Side-chain swaps in an antibody Fv against ribonuclease VapC

The target is VapC from the Rhizobium/Agrobacterium group, a ribonuclease of a family known from bacterial toxin-antitoxin systems. The site is mostly helical, with a few adjoining loops, and it mixes aromatic, aliphatic and charged side chains.

Target sequence: MFLDTSAIIEYFLEGPEYERISAALATGSQFFVSPTVVFEATTVLAGKRRIEVDDATKLVLDFLTELNAEILPATRDTALAALDAFSRYGKGRHPARLNFGDCFSYAGAKASGAALLYVGEDFRRTDLA

Starting antibody Fv: VH: QVQLQESGAEVMKPGASVKISCKATGYTFRNYKIEWVKQRPGHGLEWIGEIDIESGSAYYNEKFKGKATFTADTSSNTAYMQLSSLTSEDSAVYYCARQTILESYWGQGTTLTVSS VL: DIELTQSPATLSVTPGDSVSLSCRASQSVRIDLHWYQQKSHESPRLLIKYAIFKESGIPSRFSGSGSGTDFTLSINSVETEDFGMYFCQQSYSRTLTFGGGTKLEIK

Co-folded model of the target and the binder:
Amino acid sequence: MFLDTSAIIEYFLEGPEYERISAALATGSQFFVSPTVVFEATTVLAGKRRIEVDDATKLVLDFLTELNAEILPATRDTALAALDAFSRYGKGRHPARLNFGDCFSYAGAKASGAALLYVGEDFRRTDLA
Amino acid sequence: QVQLQESGAEVMKPGASVKISCKATGYTFRNYKIEWVKQRPGHGLEWIGEIDIESGSAYYNEKFKGKATFTADTSSNTAYMQLSSLTSEDSAVYYCARQTILESYWGQGTTLTVSS
Amino acid sequence: DIELTQSPATLSVTPGDSVSLSCRASQSVRIDLHWYQQKSHESPRLLIKYAIFKESGIPSRFSGSGSGTDFTLSINSVETEDFGMYFCQQSYSRTLTFGGGTKLEIK
Repeated sequence: MFLDTSAIIEYFLEGPEYERISAALATGSQFFVSPTVVFEATTVLAGKRRIEVDDATKLVLDFLTELNAEILPATRDTALAALDAFSRYGKGRHPARLNFGDCFSYAGAKASGAALLYVGEDFRRTDLA
Repeated sequence: QVQLQESGAEVMKPGASVKISCKATGYTFRNYKIEWVKQRPGHGLEWIGEIDIESGSAYYNEKFKGKATFTADTSSNTAYMQLSSLTSEDSAVYYCARQTILESYWGQGTTLTVSS
Repeated sequence: DIELTQSPATLSVTPGDSVSLSCRASQSVRIDLHWYQQKSHESPRLLIKYAIFKESGIPSRFSGSGSGTDFTLSINSVETEDFGMYFCQQSYSRTLTFGGGTKLEIK
């Protein structure tokens, strides 16, 4: 299961979909993230909770370690897959409007062959819905 | 469902030793540490230490070195704490716990009474 | 060892009151400070982890704040089931320590 930033933030901040995310983390296996997810989750958490970036970094990395999550490398193929996601879902008549982080989460889910765990509307209009 | 089940209450004489058990169910026992906590009325909660089940390595609060010894039996999914040379100061409730960033689980507590 | 000092020792309130419980560390524990509730004859129950993050299943009236050496547990509109003991605990050092506790009791 590839974890989008939105899923990690939902867990830590106990948003409206917290119970669904928590259940998925408890029953799932083989977790993946990308470096962009680590960066974005950390900076959003630090900003929303007014804690130091170093403290937020430790929390996010410890969370991933407990899940035995793999941080997938960012490669040339990752960049091309993210650009393909942007071409397909960032520019259509009514696209999913995937942003930078979304495109790399899409690329990581495709590269790992994993289902994407997310919250909100970003991925609902993609083949990863 | 994760559960930590401790052994029953113990009444012991000064100078004796006792072994308290903590049986874990509902998770892969060897993947997590077990912590031990002492609670006396008027003294609050004291962390005794922890045991890494996979490695068998224990770390003790300096206050409890020589008093407490941790072991584990992975074939029965049970952690143990032995308390030696008992005195009245050892009369307390003893908890085992498994605590991670995701989840916190505690045993029900074992009451130890040391009296002559 | 890192000493945690909780105040007040006892806090007497009426249900519906809002309260704040203090925990002060003898040295910085950054955000590695946790809050527990313990009712009579029960095991401790984790409320707040890493100073500010509410544990699953804990009512929204509970919140934590602070970092470094000064920490606060807040309860907005105390309910009758909230009476009991509250402990802070640090995990910054390898030897974990607990505060002496605050008793929340009915006035």

Every structure and every change in binding described here is a computed prediction that no measurement has confirmed. Numbering runs sequentially along each chain and follows no antibody scheme. Binder residues are marked heavy or light, and all others belong to the target. Each step makes its swaps in the template, the best design so far, and is judged against it.

1. Problem: How does light F53->N look for binding? Solution: Poor; predicted binding deteriorates sharply, and the template stays. In CDR-L2, the light F53 ring lies against target F12, L45, R49 and L59. With asparagine there, the model finds no reliable placement for the binder, so there are no new contacts to inspect. A small polar amide is presumably a weak substitute for a ring on so greasy a surface.

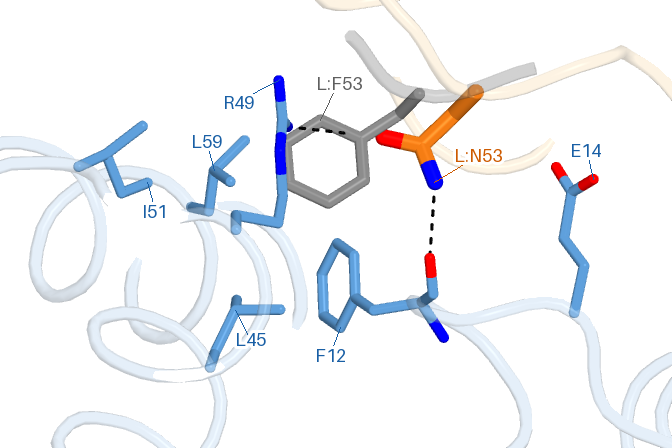
Light F53->N near target F12, L45, R49 and L59, with the old side chain gray, the new one orange and target residues blue. These views use one predicted model apiece and draw its polar contacts as dashes; a bond that most other predictions lack is treated as absent in the text.

2. Problem: A colleague thinks the light S56->L variant binds more poorly than the template. Is that so? Solution: Yes, binding is predicted to weaken, and the swap is dropped. Serine and leucine at this CDR-L2 position both rest on target Y18, so the contacts do not explain the loss. A larger hydrophobic group beside an aromatic ring is no automatic gain.

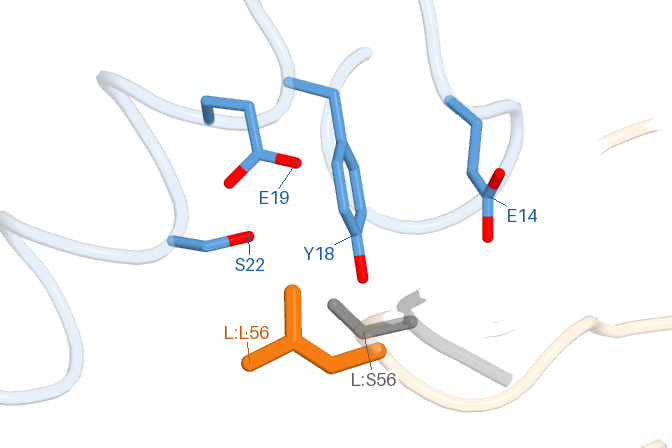
Light S56->L near target E14, Y18, E19 and S22.

3. Problem: True or false: light I31->Y would cost the antibody some binding. Solution: True; the predicted loss is large, and isoleucine stays. Light I31, in CDR-L1, nestles against target I51, D55 and L59, whereas the tyrosine variant yields no trustworthy complex. The space probably suits a compact aliphatic group better than a long, rigid ring tipped with a hydroxyl.

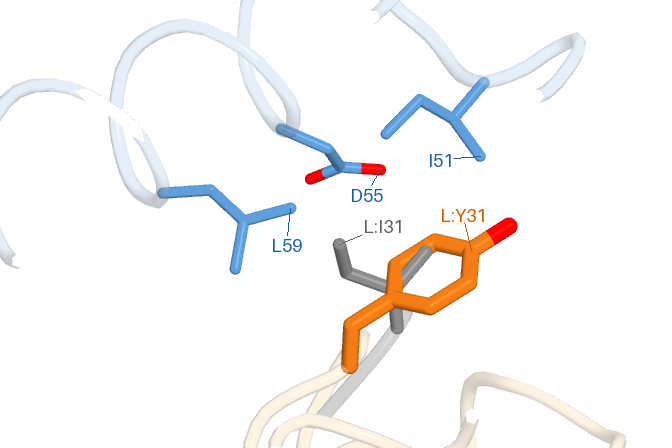
Light I31->Y beside target I51, D55 and L59.

4. Problem: What happens to binding in the heavy I101->N variant? Solution: It is predicted to fall steeply, so the template is unchanged. Heavy I101, in CDR-H3, presses against target F12, L59, D62, F63 and E66, and its backbone hydrogen bonds to E66. The variant cannot be positioned with confidence. Asparagine likely fills this space badly and gives up water without finding good polar partners.

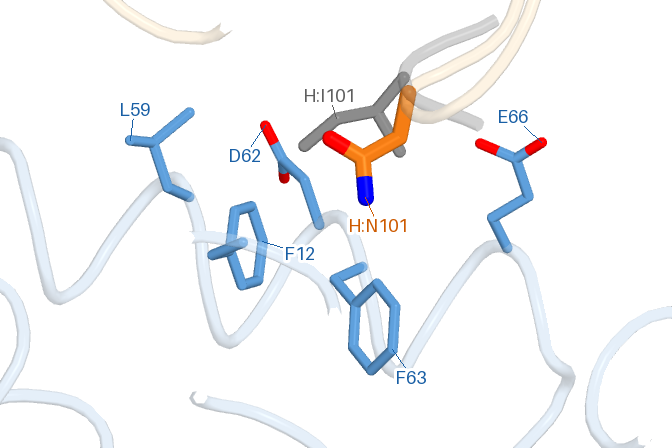
Heavy I101->N, with the variant laid onto the earlier design's pose, among target F12, L59, D62, F63 and E66.

5. Problem: How do heavy I101->A and light I31->V together look for binding? Solution: Poor; modelled binding deteriorates greatly, and neither swap is kept. Both isoleucines touch target L59, with heavy I101 also reaching F12 and F63, and light I31 reaching I51 and D55. Once both are trimmed, no dependable bound arrangement emerges. Lost hydrophobic contact is a plausible cause, though the blame cannot be divided between the swaps.

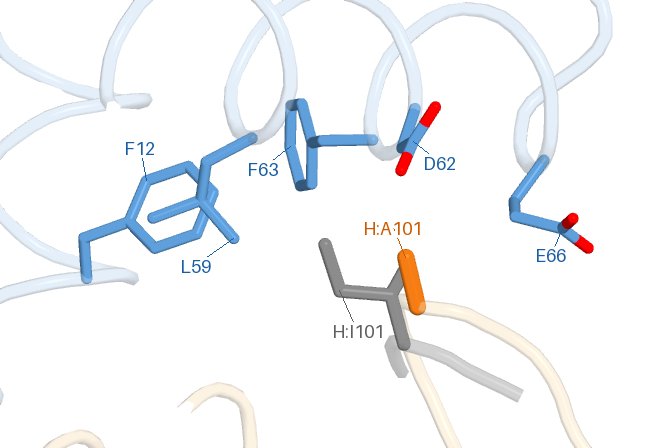
Heavy I101->A among target F12, L59, D62, F63 and E66.

6. Problem: Is it true, as my colleague suspects, that heavy T100->N with light K49->M weakens binding? Solution: Yes, the prediction agrees, and both are discarded. Heavy T100, in CDR-H3, hydrogen bonds to target E66; asparagine still leans on E66 but bonds to Y11 instead. Light K49, in the framework, hydrogen bonds to Y11, while methionine makes no lasting contact. Heavy L102 also loses its backbone bond to Y11 and its packing against E66, although light D32 now meets K58. The rearranged polar network may be less favorable, but neither swap is tested alone.

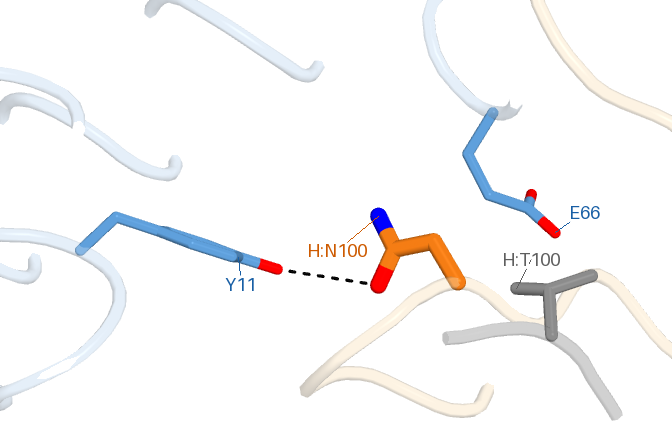
Heavy T100->N with target Y11 and E66.

7. Problem: True or false: heavy Q99->M with light K54->Y would cost some binding. Solution: False; predicted binding rises, and both swaps enter the template. Heavy position 99, in CDR-H3, has no persistent target contact before or after. Light K54, in CDR-L2, forms a salt bridge with target E14, which tyrosine only grazes. Elsewhere heavy Y32 comes to rest on E66, while heavy I101 stops packing against E66 and light I31 leaves L59. These contacts do not explain the gain, and the credit belongs to the pair.

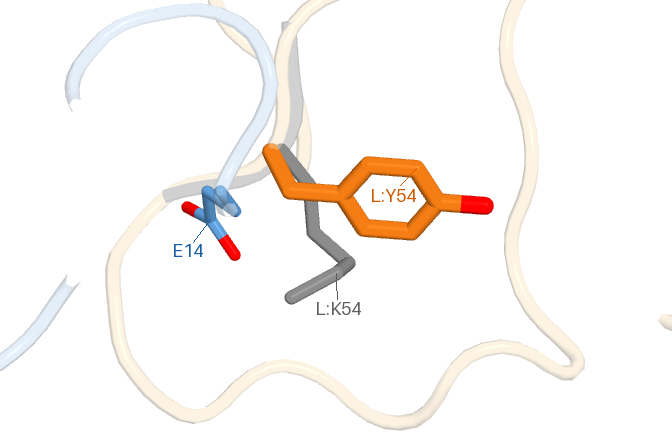
Light K54->Y beside target E14.

8. Problem: What happens to binding with heavy E103->F? Solution: It is expected to stay about where it is, so the template keeps glutamate. Heavy E103, in CDR-H3, only brushes target Y11, Y18 and S22, while phenylalanine settles against A26. An alanine offers a ring little surface, which may be why the new contact brings no clear benefit.

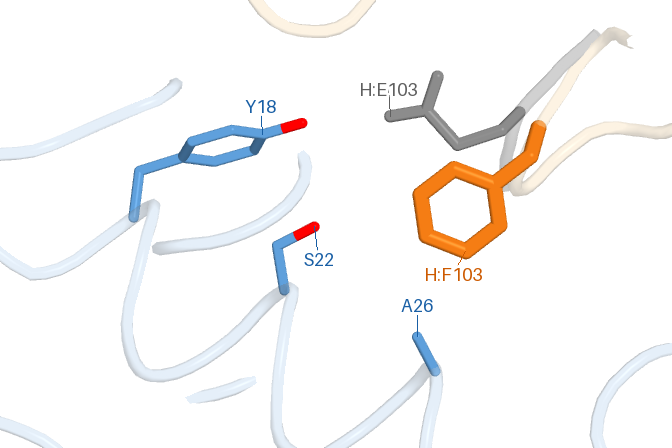
Heavy E103->F near target Y18, S22 and A26.

9. Problem: How does light I52->V look for binding? Solution: Promising; computed binding improves, and valine joins the template. Isoleucine at this CDR-L2 position lies against target R49. Valine keeps that contact, adds a backbone hydrogen bond to R49 and reaches I51. Neighboring light F53 also gains contact with I51, while heavy Y32 leaves E66. Shedding one carbon while staying branched and hydrophobic may let the loop sit closer.

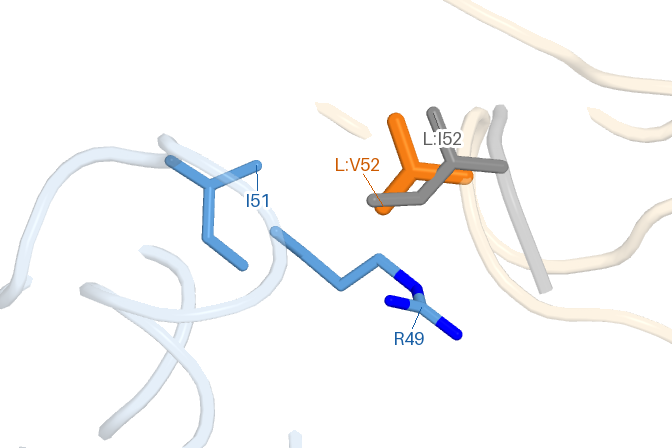
Light I52->V with target R49 and I51.

10. Problem: My colleague expects heavy F29->S to bind more poorly than the template. Do you agree? Solution: No, it is predicted to bind far more strongly, and it becomes the template. Neither residue at this CDR-H1 position holds a steady target contact. Heavy L102 loses its backbone bond to Y11 and light V52 loses touch with I51, so the contacts leave the gain unexplained. A phenylalanine here commonly anchors CDR-H1 in the antibody's own core, and removing it might let the loop resettle, but that is conjecture.

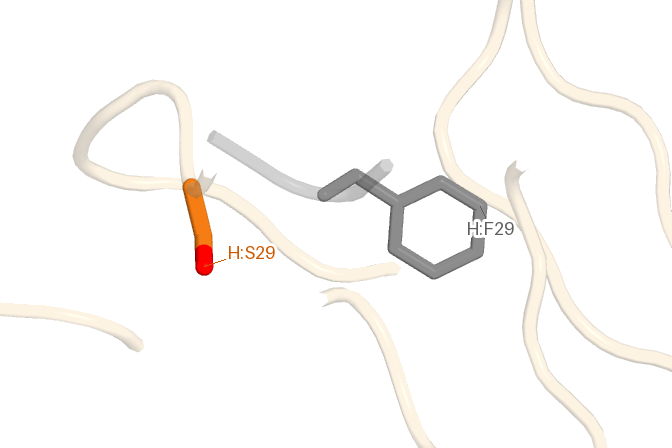
Heavy F29->S, with the old binder laid onto the new pose and no target residue close enough to draw.

11. Problem: True or false: heavy Y27->S would cost some binding. Solution: False; predicted binding is retained, though without a gain the template stands. Heavy Y27, in CDR-H1, rests on target A26, and serine gives that contact up. As in step 8, touching A26 seems to be worth little.

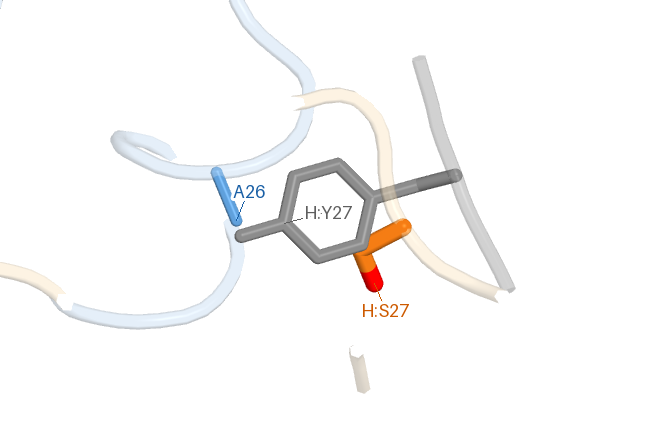
Heavy Y27->S beside target A26.

12. Problem: What happens to binding when heavy Y27->F comes with light R30->H? Solution: It is predicted to stay roughly put, and neither swap is adopted. Heavy F27 fails to keep the tyrosine's contact with target A26. Light R30, in CDR-L1, lies against D55, forms a salt bridge with it and hydrogen bonds to the D54 backbone. Histidine touches and hydrogen bonds to D55 alone. A polar partner for D55 may be enough, although the swaps could be offsetting each other.

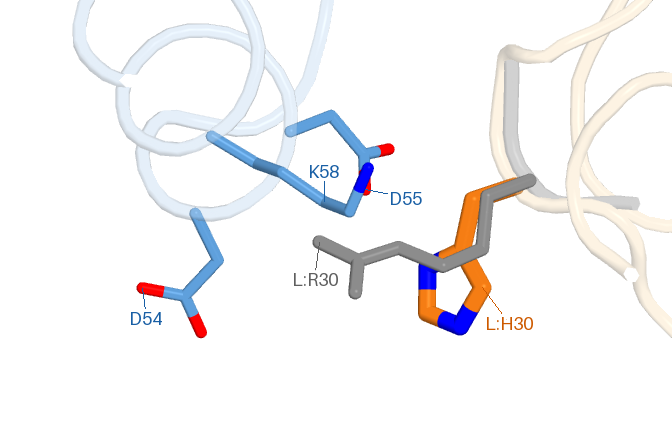
Light R30->H near target D54, D55 and K58.

13. Problem: How does heavy L102->G look for binding? Solution: Poor; predicted binding deteriorates severely, and leucine remains. Heavy L102, in CDR-H3, fits among target Y11, F63, E66 and L67, with a backbone hydrogen bond to E66. The glycine variant has no convincing docked structure. Removing the side chain probably empties a hydrophobic hollow, and glycine's flexibility may also loosen the loop that carries heavy I101.

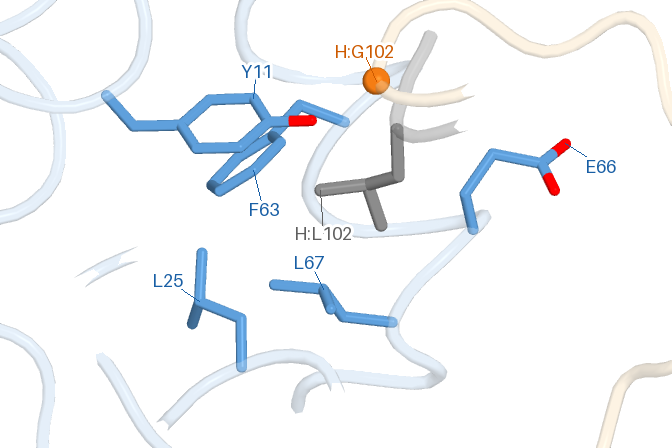
Heavy L102->G among target Y11, L25, F63, E66 and L67.

14. Problem: Does light D32->E with light Y54->H weaken binding, as a colleague believes? Solution: No, modelled binding is comparable, and the template holds. Aspartate and glutamate at this CDR-L1 position both form a salt bridge with target K58. Light Y54 skims E14 and R49, and histidine skims only E14. Light R30 loses its bond to the D54 backbone. With the charge pair preserved and light position 54 at the fringe, little of consequence seems to change.

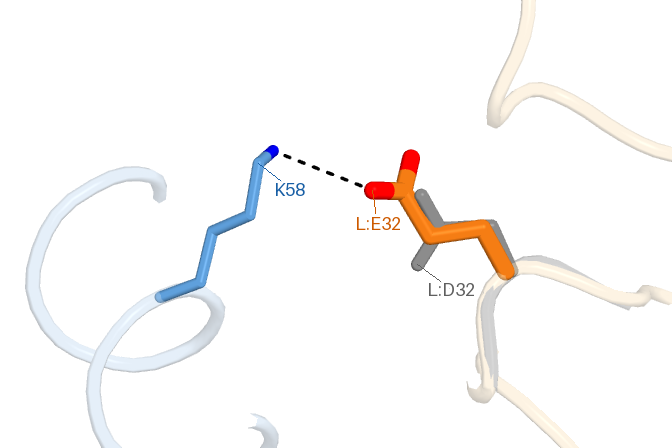
Light D32->E beside target K58.

15. Problem: True or false: heavy T28->V would cost some binding. Solution: False; computed binding is about the same, and the swap is not carried forward. In CDR-H1, threonine's glancing touch on target A26 becomes firmer packing with valine. Heavy S29 and heavy R30 gain hydrogen bonds to E66. Meanwhile heavy T100 stops packing against E66, and heavy I101 and light K49 lose their bonds to Y11. The gains and losses may simply cancel.

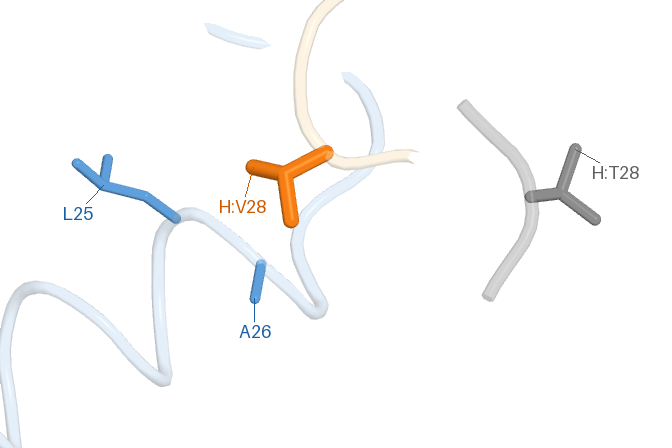
Heavy T28->V, with the old binder laid onto the new pose, near target L25 and A26.

16. Problem: What happens to binding in the light Y54->R variant? Solution: It is predicted to stay about level, so tyrosine remains. Arginine replaces the ring's faint contacts with target E14 and R49 by a salt bridge to E14, and light V52 regains I51. A salt bridge at the rim competes with water, which may explain why this one brings no net gain.

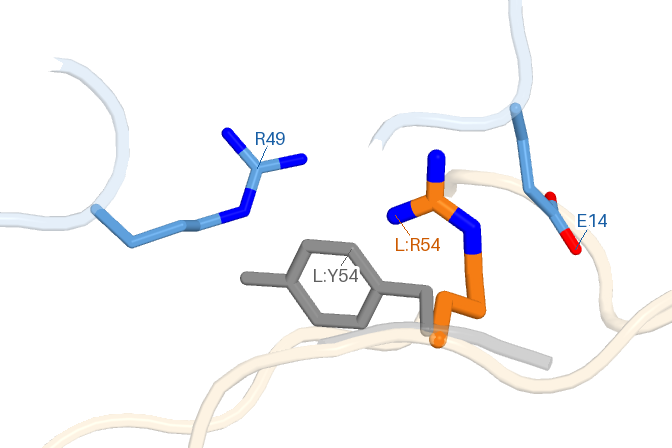
Light Y54->R with target E14 and R49.

The best design overall is the template from step 10. It carries heavy F29->S, heavy Q99->M, light I52->V and light K54->Y. Its interface is modelled with confidence, and it is predicted to bind far better than the start.

Final sequence: VH: QVQLQESGAEVMKPGASVKISCKATGYTSRNYKIEWVKQRPGHGLEWIGEIDIESGSAYYNEKFKGKATFTADTSSNTAYMQLSSLTSEDSAVYYCARMTILESYWGQGTTLTVSS VL: DIELTQSPATLSVTPGDSVSLSCRASQSVRIDLHWYQQKSHESPRLLIKYAVFYESGIPSRFSGSGSGTDFTLSINSVETEDFGMYFCQQSYSRTLTFGGGTKLEIK

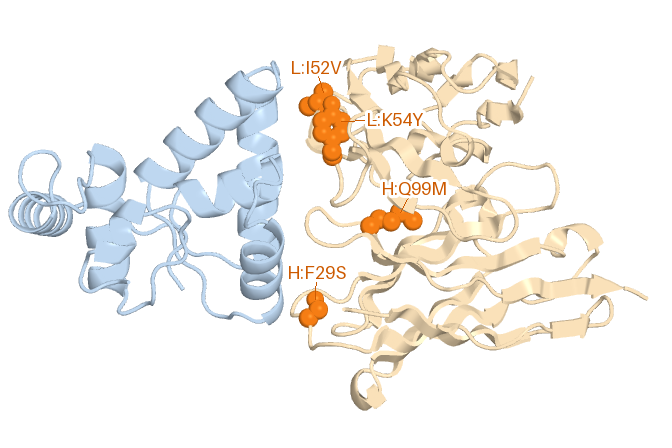
The whole final complex, with the target pale blue, the binder pale orange and the side chains that differ from the start as orange spheres.

What does this target want from a binder? The predictions favor a well-fitted hydrophobic center: heavy I101 and heavy L102 over target Y11, F12, L59, F63 and L67, the light F53 ring against F12, L45 and L59, and a compact aliphatic light I31 beside I51. Around it, the favored design places polar partners, with heavy T100 and the CDR-H3 backbone bonding to E66, light K49 to Y11, light R30 to D55 and an acid at light position 32 to K58.

The predictions also favor valine over isoleucine at light position 52, serine over leucine at light position 56 and, for reasons the contacts leave unclear, heavy S29 and the pairing of heavy M99 with light Y54. They show little reward for extra packing on target A26 or a salt bridge to E14. They argue against disturbing heavy T100 and light K49 together, and most strongly against a bulky ring at light position 31 or small or polar replacements in the hydrophobic center.